The target is an SRR1-like domain-containing protein from Aureobasidium.

Target sequence: MPTTISSWVEAQRASQEKWQKDPLEKEENFLIHSAFEQLLNNQLSASSTASRINEIVSPRLISGLRASVGSIWGLFADATKHFEINGTDGMTYDEWHSQEEELLNATVLVATLMQRGGSFRIGMMYHAHDAFNEIELPFDDEREMADEWKMYIPPAEAWMSIAGEKLFGLCFDKSVIHSAEPHERIRKAFNADRWALWKQRFAELAEQEDIDERCRGLARKAVEKMRGIEQRVQL

Starting minibinder sequence: RRRRMSAKGIALFLEIIFDSFLDEIDDDGDGSIDPDELKKELKEYVDEIKKGASPLVAKILDKAVDLHTEIIKQFLEEEKKKA

This is the structural model for those sequences.
Amino acid sequence: MPTTISSWVEAQRASQEKWQKDPLEKEENFLIHSAFEQLLNNQLSASSTASRINEIVSPRLISGLRASVGSIWGLFADATKHFEINGTDGMTYDEWHSQEEELLNATVLVATLMQRGGSFRIGMMYHAHDAFNEIELPFDDEREMADEWKMYIPPAEAWMSIAGEKLFGLCFDKSVIHSAEPHERIRKAFNADRWALWKQRFAELAEQEDIDERCRGLARKAVEKMRGIEQRVQL
Amino acid sequence: RRRRMSAKGIALFLEIIFDSFLDEIDDDGDGSIDPDELKKELKEYVDEIKKGASPLVAKILDKAVDLHTEIIKQFLEEEKKKA
């Protein structure tokens, strides 16, 4: 098991060479991994690393920027997971890959940061909207299988339980939005109709017999939280 | 008992934060993003997270912020040259 940046990067590069067949993509990956290694070993500045990566990928549009940042962020996320696991008590790599648990833990932290305040609120609002999107979509047989609701209900409930007051403000209090906002996308994502839809969806999920009792209980808790927020504002 | 945030949770949190900034750029273009302010804000969040991380993980998080903000900065500077 790799214990240094250089040994870990070599293992990642060797693993990718097994499935990567395009010679240009092989060279691109090699160069990116080399720049990543040099940056983490303090052999290359962040500015020089960014320049080298931009030359490799040649992004000219915002979609190209997203691809460049997304690819390299994957390496940072994987390195963080690897070296933190090697420093933690006995958890296996497989125990760390529970997608439901990972998403819920990250959601709790992001919602806590949004409720606390800060300069990152626009991006966090879209993350909350994505969580609610998963529960507000029309019912269909594939989306309403019990296993899928274990992925989607707990994060949406966590958003409402932790940051419900801020979310209510976004939906109903125009004074929360600064002069640099709102964008049309934000007004479509957070408004009175959306709040009402989310409350209705949680209520429906709380009564859905195909959903396990833990998830039904979380949906019920979300409805109770939303109703409590509404009552406080009316008084 | 309060659950400790795992290394997987920290990595996923950072991914979500950086995706959130990319979404903000997509909505505003280059007019509302100041790369130096972005770096400052991200360093403040990373500084709190680093208190619970090993020295190696703390370095990885710092370098992630440095590189991604610099990529964004160089992209925005290049877009200004085209105008």

All structures and effects on binding described here are computed, and none is measured.

What does E41→P do in the binder's second helix, where the glutamate rests against target S119? The design ranks level with the starting sequence, which remains the reference. The proline meets target L113 instead, and the binder settles in a somewhat different position. The S119 contact appears dispensable.

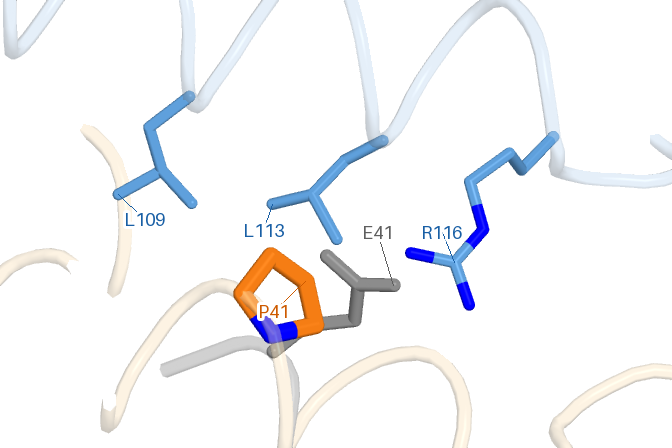
E41→P near target L109, L113 and R116, with the old binder overlaid on the new pose; in close-ups the old side chain is gray, the new one orange and target residues blue. Throughout, dashed lines are the polar contacts of just the one model drawn; the discussion ignores those that don't recur across predictions.

How does E70→N fare in the binder's third helix, where the glutamate lies against target A46 and S47? It is predicted to weaken binding. Asparagine reaches the same residues, so the local contacts do not explain the drop, though the shorter side chain or missing charge may matter.

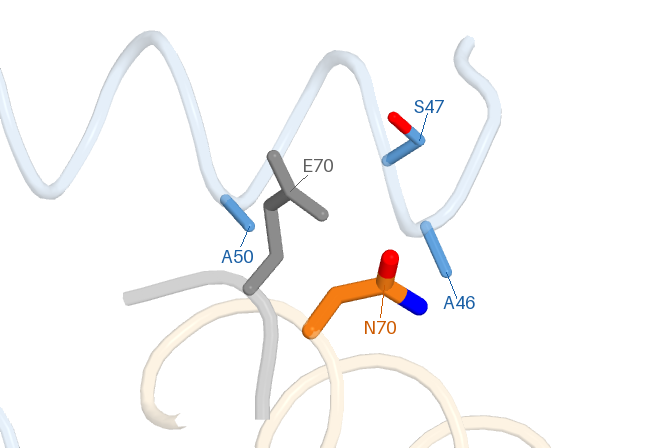
E70→N beside target A46, S47 and A50.

What about E70→F, which puts an aromatic ring where that glutamate meets target A46 and S47? This design also ranks lower than the reference. The ring keeps both neighbors, while binder S20 and D23 lose polar links to the target. Since a small amide and a large ring both fall short, glutamate's charge or flexibility may be what suits this spot.

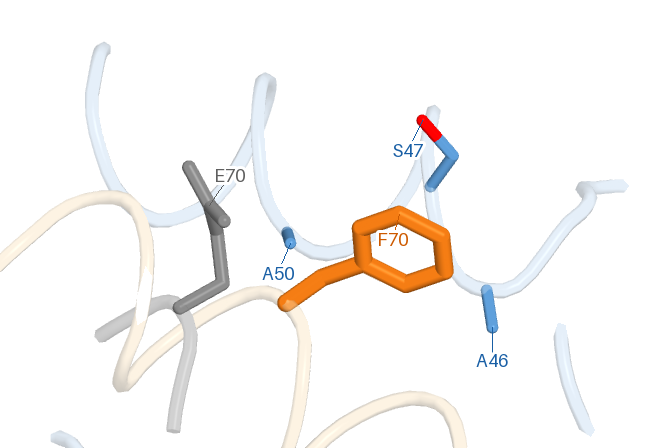
E70→F beside target A46, S47 and A50.

What follows from F75→V, farther along the binder's third helix, where the ring covers target L61, I62 and L65? Predicted affinity holds about steady. Valine leaves that hydrophobic patch and only grazes target N54, but binder Q74 gains a hydrogen bond to N54 and binder L61 reaches target T80. These gains may offset the loss.

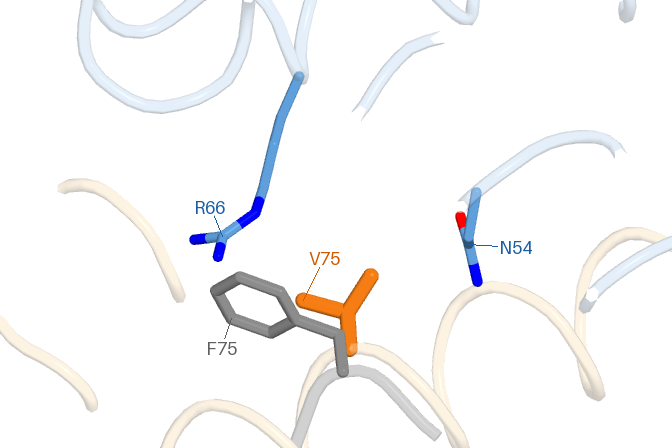
F75→V near target N54 and R66, with the old binder overlaid on the new pose.

Does E41→D, shortening the binder side chain that touches target S119, make a difference? By the score, hardly any. Aspartate keeps the charge but makes only a faint contact with target L113. As with proline, the interface seems to manage without the glutamate's reach.

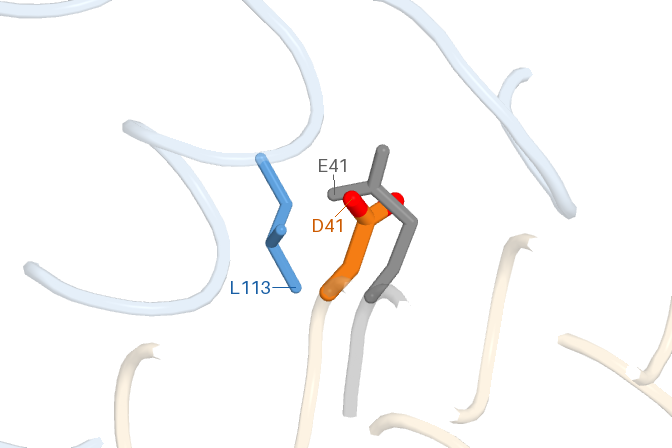
E41→D near target L113, with the old binder overlaid on the new pose.

What happens with S20→A in the binder's first helix, where serine hydrogen-bonds to the backbone of target G123? Affinity is expected to stay much the same. Alanine has no hydroxyl and keeps no lasting hold on the target, and the binder repositions. This hydrogen bond probably adds little net benefit, as is common when water can serve as an alternative partner.

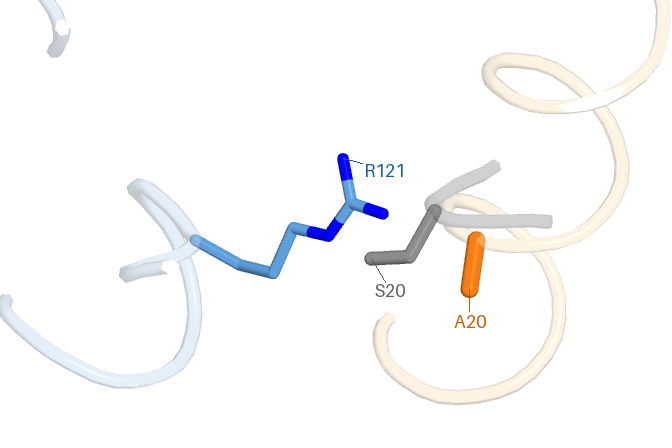
S20→A near target R121, with the old binder overlaid on the new pose.

How does the binder respond to D27→S, late in its first helix, where aspartate hydrogen-bonds to target Y126 and forms a salt bridge with target R185? The design ranks alongside the reference. Serine gives up both links and merely brushes target E181. However convincing that salt bridge looks, the prediction does not seem to depend on it.

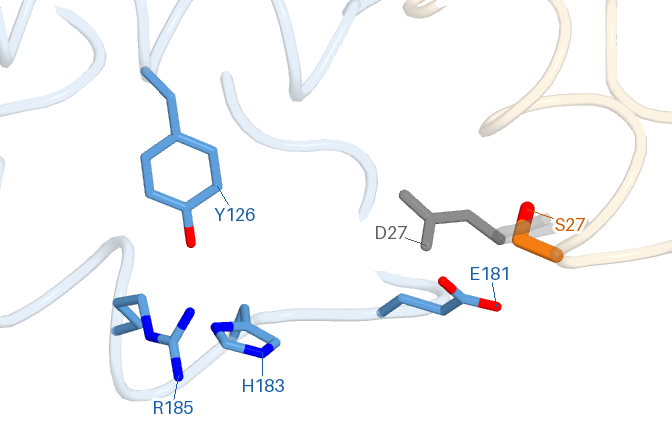
D27→S among target Y126, E181, H183 and R185.

Does I72→V matter, at a position in the binder's third helix with no consistent contact to the target? Predicted affinity is essentially unchanged. Valine also stays clear of the target, and removing one carbon away from the interface is apparently tolerated.

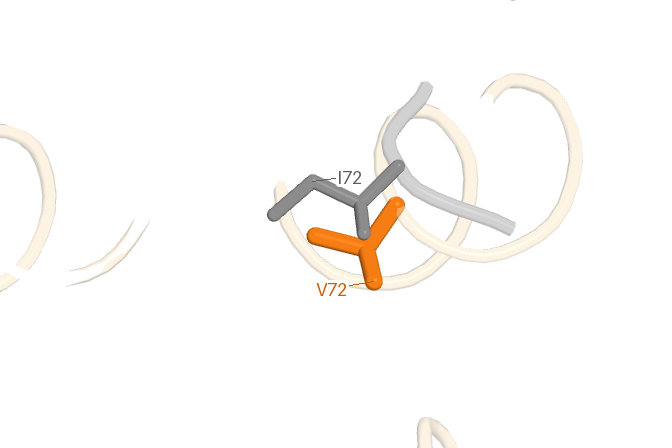
I72→V, with the old binder overlaid on the new pose and no target residue near enough to show.

What comes of L67→Q in the binder's third helix, where leucine sits among target L39, T49, A50, I53 and F76? Predicted affinity decreases sharply. The binder can no longer be placed reliably, so the new contacts cannot be read. The likely cause is that a polar amide must shed water to enter this largely hydrophobic pocket and finds few partners there. The leucine looks like an anchor.

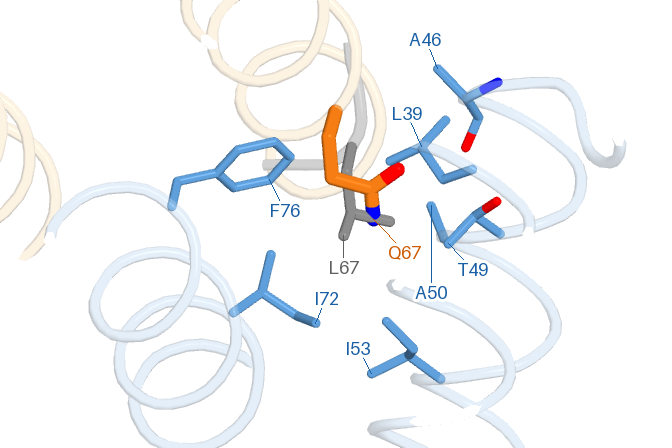
L67→Q with target L39, A46, T49, A50, I53, I72 and F76.

What is the effect of L12→F in the binder's first helix, where leucine touches target E102 and A106? The design is on a par with the reference by the score. The ring keeps A106 and trades E102 for target H127. There seems to be room for a larger hydrophobic group, but no evident reward.

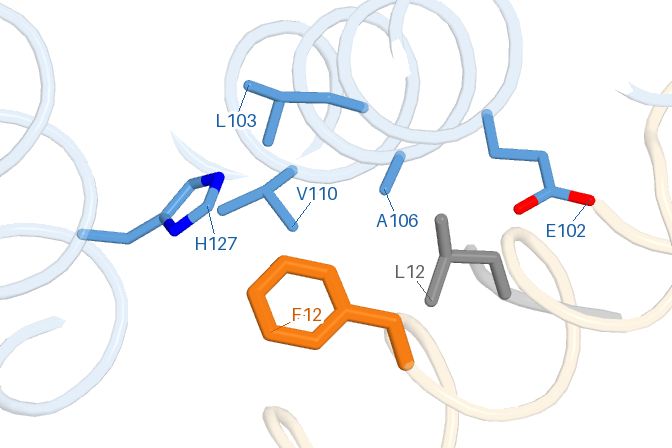
L12→F among target E102, L103, A106, V110 and H127.

And E79→L, near the end of the binder's third helix, where the glutamate does not engage the target? The ranking scarcely moves. Leucine finds no partner either, and added hydrophobicity presumably offers little without a surface to cover.

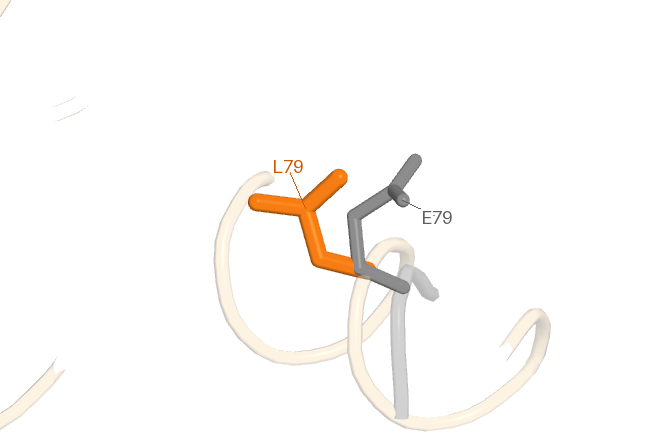
E79→L, with the old binder overlaid on the new pose and no target residue within drawing range.

How does H68→V play out in the binder's third helix, where histidine leans on target W73? It is predicted to leave binding about as it was. Valine still touches W73, while the binder adjusts its placement and its L14 gains a backbone hydrogen bond with that tryptophan. The contact apparently does not require a ring.

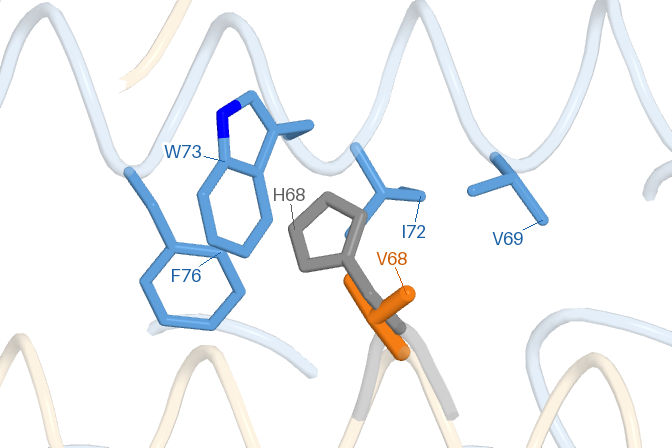
H68→V beside target V69, I72, W73 and F76.

What does A11→L bring to the binder's first helix, where alanine touches target A77? It is predicted to strengthen binding, and this design becomes the reference. In place of A77, leucine reaches target W73 and T80, probably filling space that a methyl group leaves open and burying more nonpolar surface. Farther along the helix, binder I17 and L22 pick up target V110 and L65, respectively.

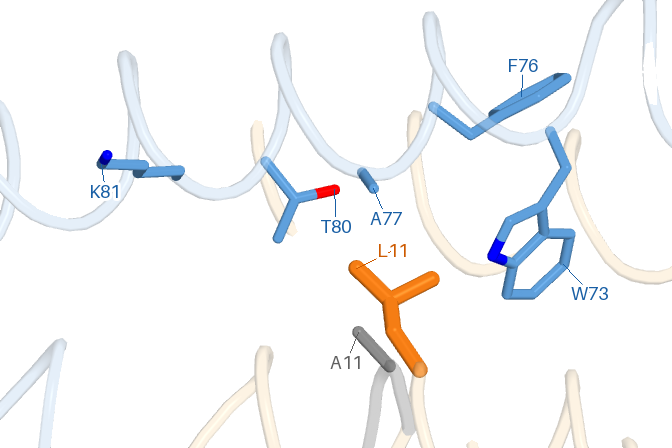
A11→L among target W73, F76, A77, T80 and K81.

With L11 in place, what does R1→I do at the binder's N-terminus, where arginine has no settled contact with the target? The design ties, more or less, with the new reference and is not kept. Isoleucine is equally detached, suggesting that this end contributes little to the interface.

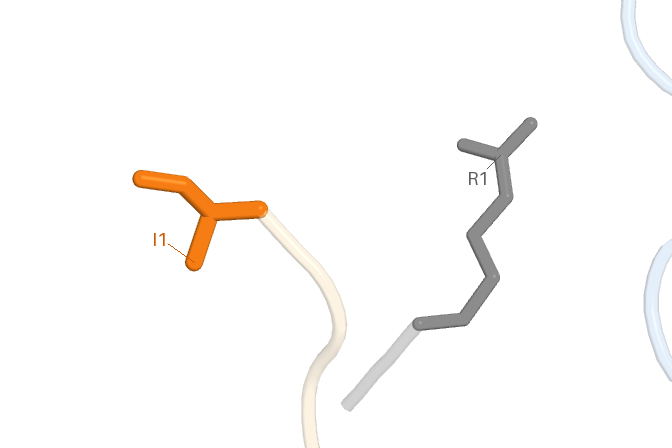
R1→I, with the old binder overlaid on the new pose and no target residue close enough to appear.

What about G9→E, early in the binder's first helix, where glycine makes a backbone hydrogen bond with target E102? Predicted affinity increases, and the mutation joins L11 in the reference. Glutamate lies against target E102 and N105 and hydrogen-bonds to N105, while neighboring binder K8 gains a salt bridge with E102. These polar links probably help, and replacing flexible glycine may also steady the helix.

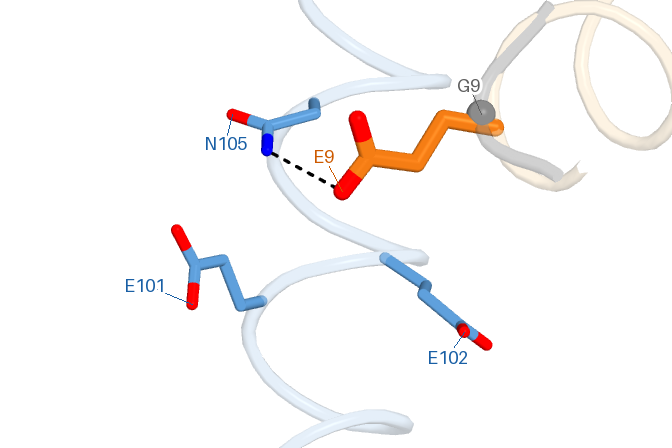
G9→E beside target E101, E102 and N105.

How does D23→W fare in the binder's first helix, where aspartate pairs with target R66 and touches target Y126? It is inferior to the reference by the score. Tryptophan lies against target Y126 and R185 but cannot form the salt bridge, and binder D26 loses its own bridge to R66. The added aromatic contact probably fails to repay leaving that arginine without these acidic partners.

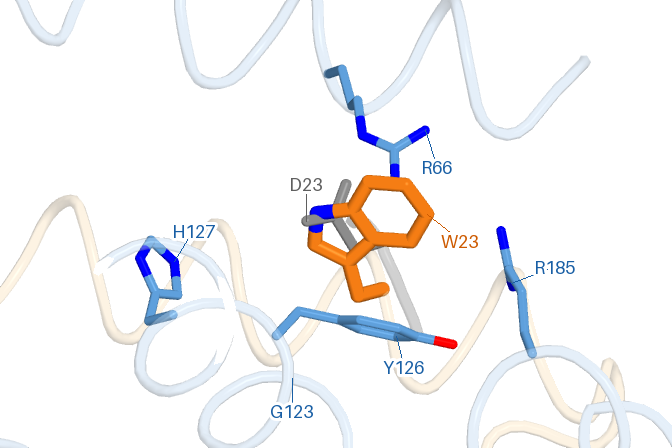
D23→W among target R66, G123, Y126, H127 and R185.

What happens next door with L22→F, where the binder's leucine nestles against target L65, R66 and V69? The mutation is expected to reduce affinity. The ring keeps R66 and V69 but misses L65, and binder D26 loses touch with target I62. Both side chains are hydrophobic, so shape is the likely issue, with branched leucine fitting better than a broad, flat ring.

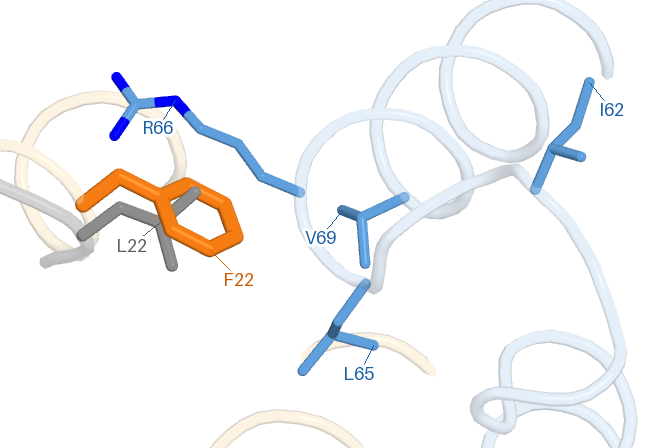
L22→F beside target I62, L65, R66 and V69.

What does E9→F do, replacing the binder glutamate that touches target E102 and hydrogen-bonds to target N105? The design ranks lower, so E9 stays. Phenylalanine contacts target E102 and A106 but cannot hydrogen-bond to N105, and the salt bridge from binder K8 to E102 disappears. With glutamate ahead of both glycine and phenylalanine, polar pairing seems to count for more here than bulk.

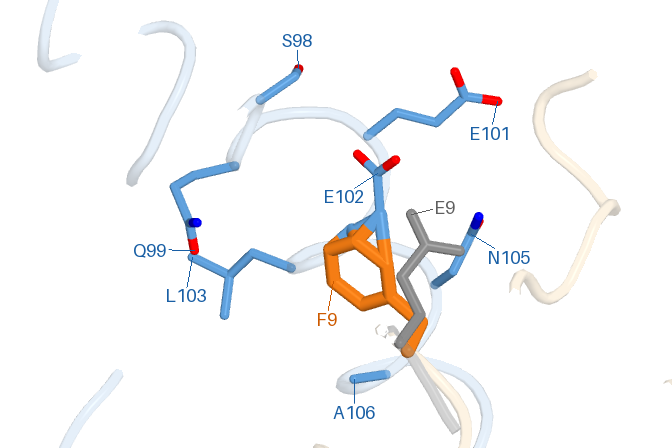
E9→F among target S98, Q99, E101, E102, L103, N105 and A106.

The best design overall carries G9→E + A11→L. It ranks far higher than the start, and its interface is predicted with confidence.

Final sequence: RRRRMSAKEILLFLEIIFDSFLDEIDDDGDGSIDPDELKKELKEYVDEIKKGASPLVAKILDKAVDLHTEIIKQFLEEEKKKA

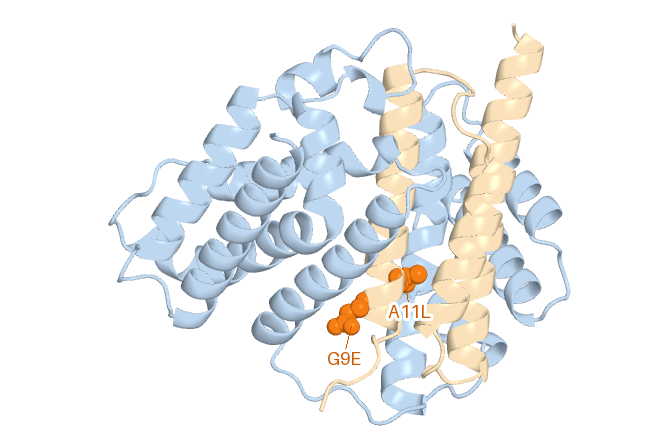
The whole final complex, with the target pale blue, the binder pale orange and the side chains that differ from the start as orange spheres.

For this target, the predictions favor hydrophobic side chains of well-matched shape on the binder's first and third helices. The clearest anchor is binder L67, in the pocket around target L39, A50 and F76. Leucine also suits binder position 11, against target W73 and T80, and position 22, against target L65 and V69. Binder F13, I16 and I17 cover the surface around target V110, and I60 lies against target L40 and F76, though no mutation tests these positions.

Around those contacts, the predictions favor acidic binder residues: E9 to hydrogen-bond with target N105, D23 to pair with target R66, and E70 beside target A46 and S47. They disfavor a polar amide at binder position 67, asparagine at 70, and aromatic rings at 9, 22, 23 or 70. Binder positions 1, 12, 20, 27, 41, 68, 72, 75 and 79 tolerate the mutations tried, with no clear predicted gain.